# Nanobody variants against a peptidase S11 C-terminal domain protein

The target was Peptidase S11 D-Ala-D-Ala carboxypeptidase A C-terminal domain-containing protein.

Target sequence: MALYENLIREEKDGTISFGDYTLEAKQKVSDFQHNGDLYKVKTFHEITKLEKNGLFVYESVPGTAVSHLDISEKEVSFFVKGNEDAQITLELEAEKEYKIFIDGTNVGKMKTNLGGKLVISTELNCEREVEVRVIKL

Starting nanobody, numbered sequentially rather than by an antibody scheme: EVQLVESGGGLVQPGGSLTLSCAASGSISGVLLIAWYRQAPGKKRELVAGINKLGIEFYADSVKGRFTISRDNAKNSVYLQMNSLRAEDTAVYYCAVATSILSPADHWGQGTLVTVSS

Every structure described here, and every gain, loss or tie, was computed rather than measured.

## 1. F to G at position 58

Changing F to G at position 58 of the starting design greatly loosened its predicted grip on the target. In the binder's CDR2, F58 had rested against target L38 and N53. With glycine, no binding arrangement could be modelled reliably, which suggested that the ring was an important support. F58 stayed.

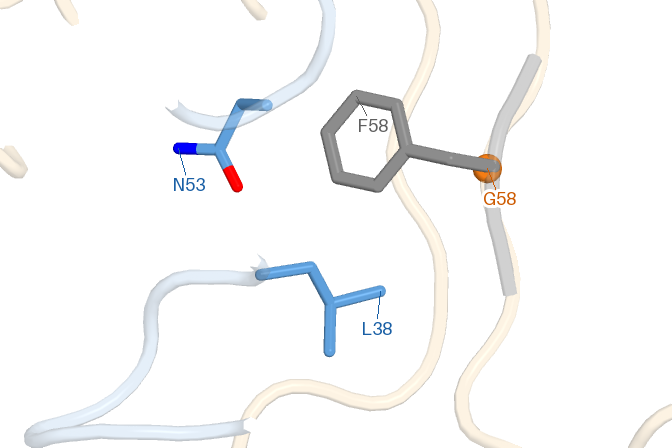
F to G at position 58, overlaid on the earlier pose, with the old side chain gray, the new residue orange and target L38 and N53 blue. Dashes in these pictures mark polar contacts in a single prediction; the text goes by what most predictions agree on, which may be fewer bonds.

## 2. N to M at position 52

The predicted effect on affinity of N to M at position 52 was strongly detrimental. Binder N52, also in CDR2, had hydrogen-bonded to the backbone of target N53 and touched target L55. The variant could not be placed with confidence, perhaps because methionine is longer and cannot donate that bond.

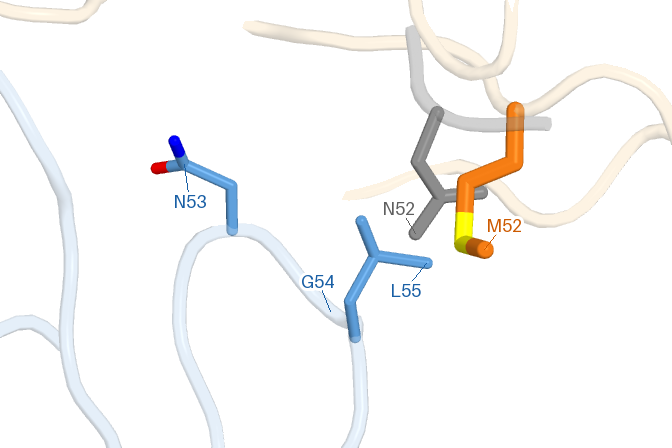
N to M at position 52, with target N53, G54 and L55.

## 3. P to S at position 104

The variant with P to S at position 104 was predicted to perform better against the target, and it became the best design so far. The CDR3 proline had made no lasting contact, whereas serine hydrogen-bonded to target D37 and K52. Binder L102 also reached target S72. These gains apparently outweighed losses that included hydrogen bonds from binder S100 to target E93 and from binder I101 to target K52.

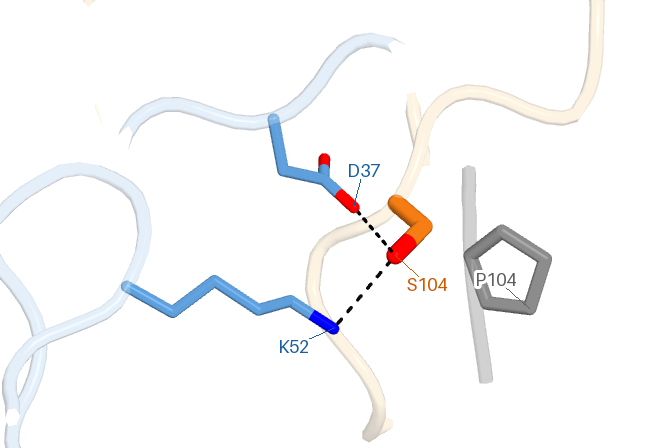
P to S at position 104, with target D37 and K52.

## 4. F to Y at position 58

Grafting F to Y at position 58 onto the best design so far loosened its modelled grip. Tyrosine still lay against target L38 and N53, while in CDR3, I101 gained contacts and L102 lost target S72. The added hydroxyl may have been awkward to accommodate, but the contacts did not settle the cause.

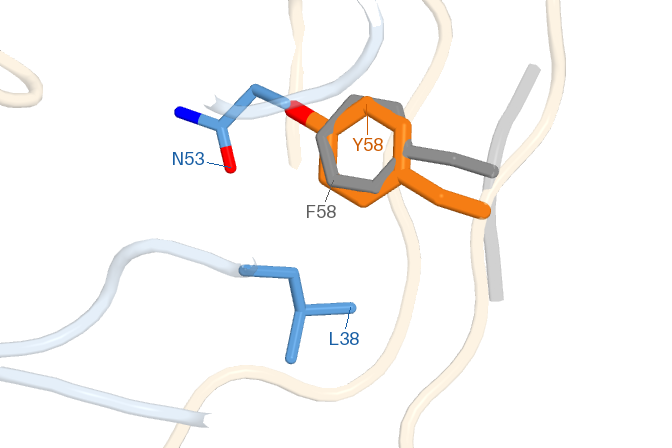
F to Y at position 58, with target L38 and N53.

## 5. F to W at position 58

The expected effect on affinity of F to W at position 58 was detrimental. Tryptophan kept the same partners, but hydrogen bonds from binder L47 to target Q33 and from binder N52 to target N53 disappeared. The larger ring probably disturbed its neighbours, and extra packing by binder I101 did not compensate.

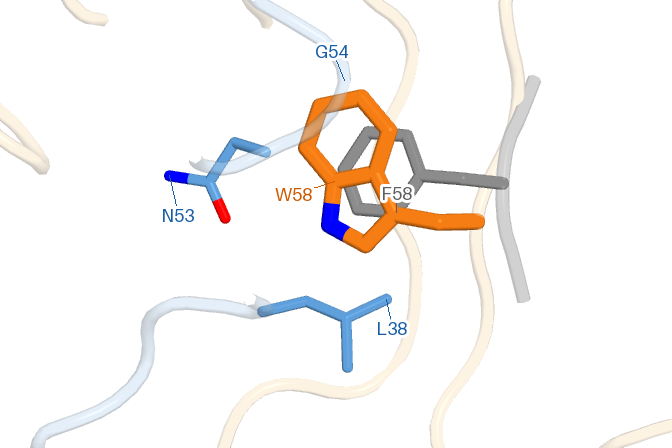
F to W at position 58, with target L38, N53 and G54.

## 6. A to S at position 105

With A to S at position 105, the nanobody was predicted to perform worse than the best design so far. Neither CDR3 residue held a contact with the target, yet the binder shifted. Its framework Y37 moved from target G36 to D37, and its L47 traded a hydrogen bond with target Q33 for one with G36. The harm therefore seemed indirect.

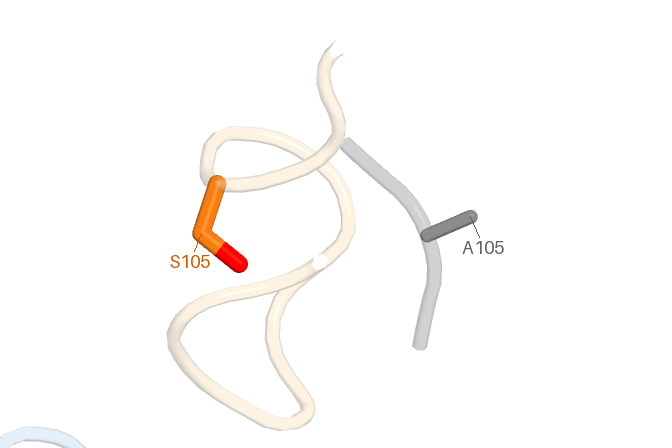
A to S at position 105, with the old binder overlaid on the new pose and no target residue near enough to draw.

## 7. S to K at position 104

Introducing S to K at position 104 left the predicted grip about unchanged, and S104 was retained. Lysine gave up serine's hydrogen bonds and only grazed target N35 and D37, while binder E46 gained contact with target Q33. That contact, or attraction to the acidic target D37, may have offset the loss.

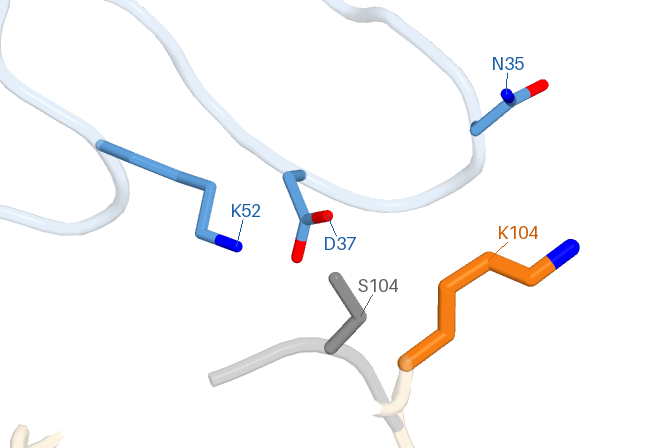
S to K at position 104, with target N35, D37 and K52.

## 8. S to Y at position 104

For S to Y at position 104, the computed effect on affinity was severely detrimental. Tyrosine pressed against target N35 and D37 without serine's hydrogen bonds, and binder L102 lost target S72. A bulky ring seemed a poor match for this polar patch.

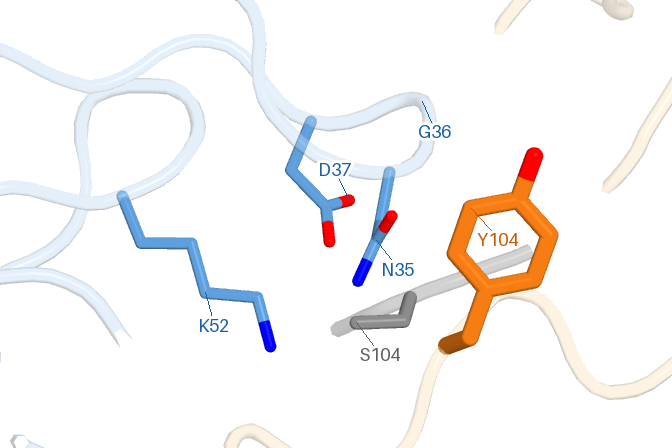
S to Y at position 104, with target N35, G36, D37 and K52.

## 9. S to N at position 104

Against the target, the variant with S to N at position 104 was expected to do worse than the best design so far. Asparagine merely brushed target N35 and D37. Polarity alone was apparently insufficient, since it offered neither serine's hydrogen bonds nor lysine's charge.

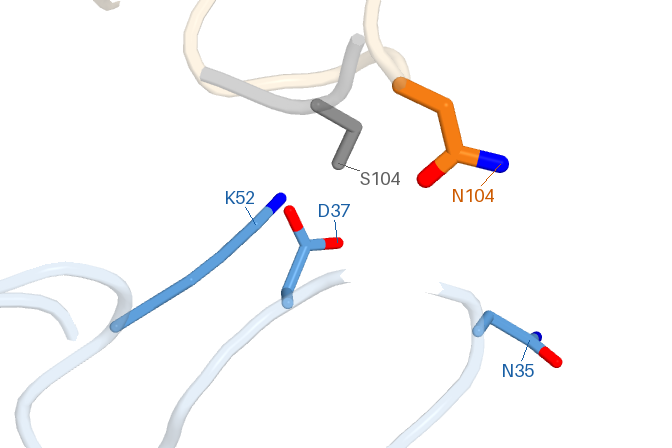
S to N at position 104, with target N35, D37 and K52.

## 10. L to V at position 32

Grafting L to V at position 32 onto the best design so far improved its predicted grip, and the edit was carried forward with S104. The CDR1 leucine had only skimmed target L55, and valine made no persistent contact. Elsewhere, binder K53 gained a salt bridge to target E91, and binder S100 and I101 recovered their hydrogen bonds. The smaller side chain may have let the other loops settle more favorably.

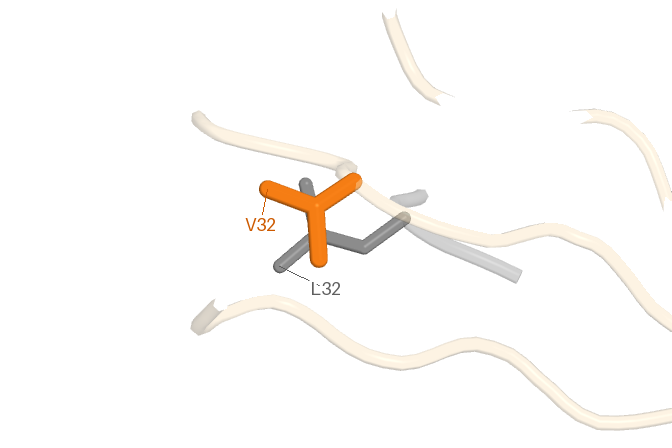
L to V at position 32, with no target residue near enough to draw.

## 11. N to L at position 52

The modelled effect on affinity of N to L at position 52 was detrimental. Leucine preserved contact with target L55 but lost the hydrogen bond to the backbone of target N53, and nearby contacts rearranged. Together with the methionine result, this suggested that the position needed its polar amide.

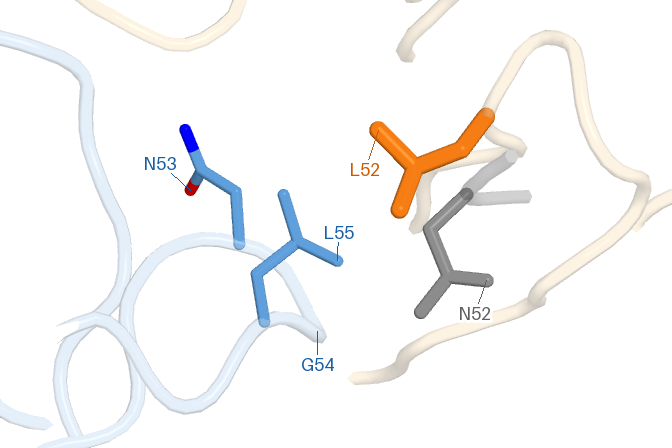
N to L at position 52, with target N53, G54 and L55.

## 12. F to W at position 58

The variant with F to W at position 58, now alongside V32, was predicted to perform far worse than the best design so far. The ring still met target L38 and N53, but the salt bridge and hydrogen bonds that had arrived with V32 vanished. Extra bulk again appeared to exact its cost elsewhere.

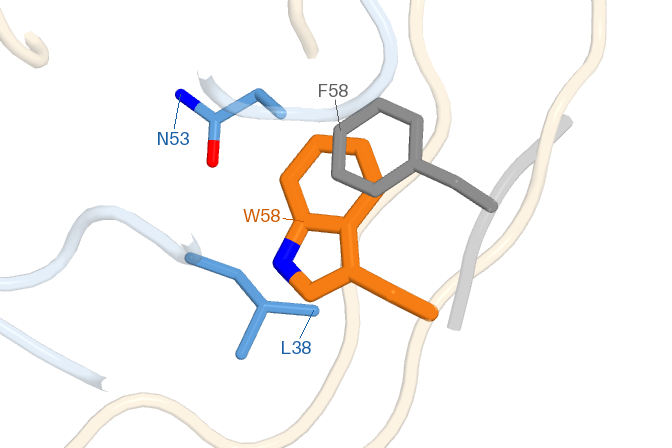
F to W at position 58, with target L38 and N53.

## 13. V to I at position 31

Adding V to I at position 31 left the computed grip essentially unchanged. Neither residue at this CDR1 position engaged the target consistently, so an extra carbon probably mattered little. V31 stayed.

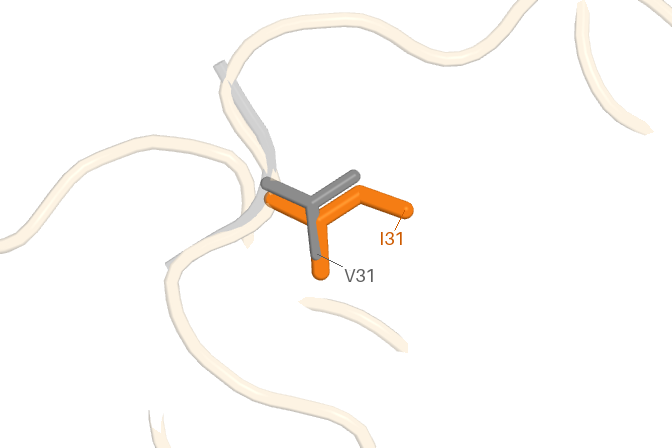
V to I at position 31, with no target residue near enough to draw.

## 14. A to M at position 105

The predicted effect on affinity of A to M at position 105 was unfavorable. Like alanine, methionine had no stable target partner. Some framework contacts changed, and binder K53 and S100 lost their links to target E91 and E93. As with serine, the effect looked indirect.

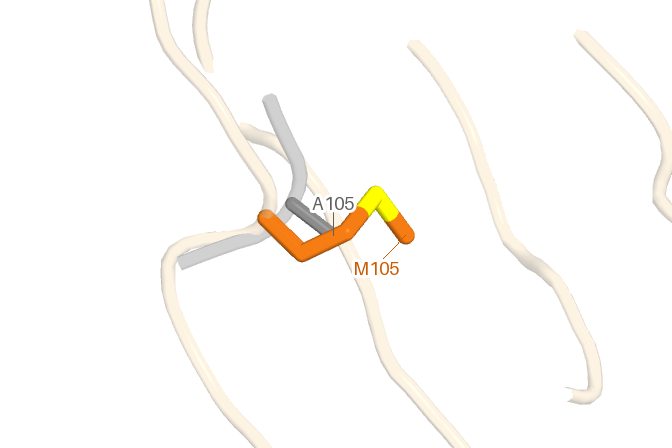
A to M at position 105, with no target residue near enough to draw.

## 15. L to I at position 102

The variant with L to I at position 102 fared worse in the predictions than the best design so far. The CDR3 leucine had nestled against target I71, E73, L92 and E93. Isoleucine gained target S72 and a backbone hydrogen bond to target K52 but lost E73 and L92, while binder S100 lost its hydrogen bond. Branching closer to the backbone may have spoiled the fit.

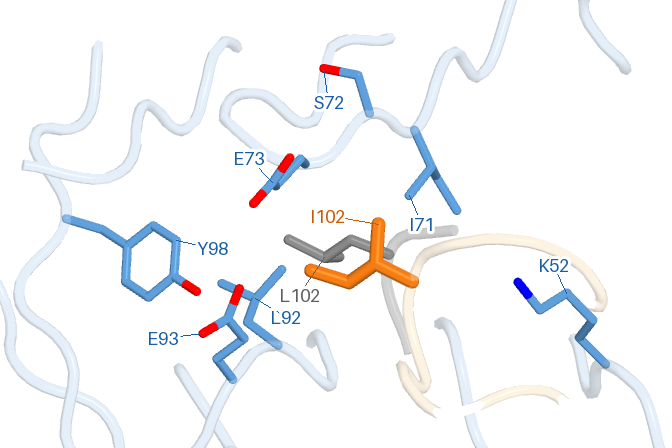
L to I at position 102, with target K52, I71, S72, E73, L92, E93 and Y98.

## 16. I to W at position 101

Grafting I to W at position 101 onto the best design so far tightened its predicted grip, and the edit was kept. The CDR3 isoleucine had touched target L55, V57, E91 and L92, with its backbone bonded to target K52. Tryptophan instead lay against target E73, L92 and E93 and hydrogen-bonded to both glutamates, while binder L102 took over the bond to target K52. A broad ring bearing a hydrogen-bond donor plausibly suited this acidic patch.

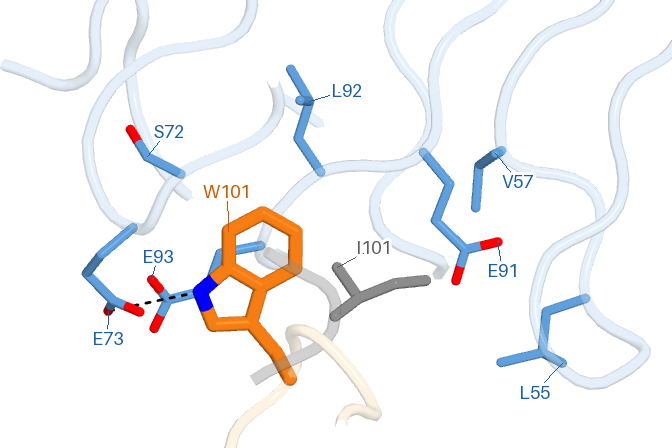
I to W at position 101, with target residues including L55, V57, E73, E91, L92 and E93.

## 17. W to K at position 101

The expected effect on affinity of W to K at position 101 was detrimental, so W101 stayed. Lysine formed a salt bridge with target E93 but lost target E73 and L92, and binder K53 lost its bridge to target E91. Complementary charge apparently could not replace the ring's packing and hydrogen bonds.

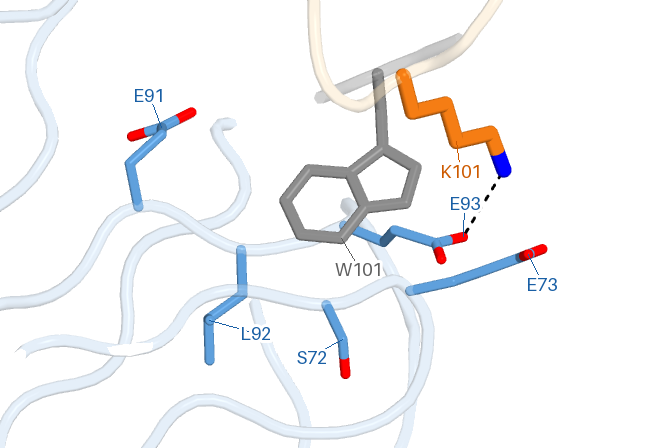
W to K at position 101, with target S72, E73, E91, L92 and E93.

## What this target wants from a binder

The best design overall combined L to V at position 32, I to W at position 101 and P to S at position 104. It was predicted to bind far better than the start, with a confidently modelled interface.

Final sequence: EVQLVESGGGLVQPGGSLTLSCAASGSISGVVLIAWYRQAPGKKRELVAGINKLGIEFYADSVKGRFTISRDNAKNSVYLQMNSLRAEDTAVYYCAVATSWLSSADHWGQGTLVTVSS

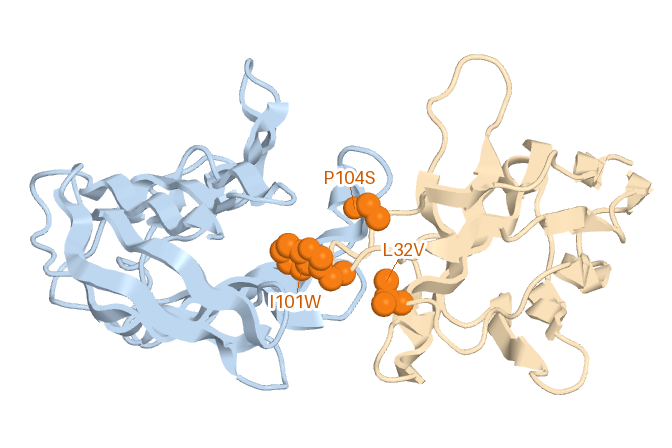
The final complex, with the target pale blue, the binder pale orange and side chains that differ from the start as orange spheres.

In CDR2, the predictions favored asparagine at 52 for bonding to the target backbone, and phenylalanine at 58 against target L38 and N53. In CDR3, they favored tryptophan at 101 against target E73 and E93, leucine at 102 beside target I71, and serine at 104 bonded to target D37 and K52, although lysine did about as well there. Binder Y37, L47, K53 and L54 also made contacts but were never varied.

Away from direct contact, the predictions preferred the compact V32 and A105 in the binder. They argued against methionine or leucine at 52, removing or enlarging the ring at 58, lysine at 101, isoleucine at 102, and proline, asparagine or especially tyrosine at 104.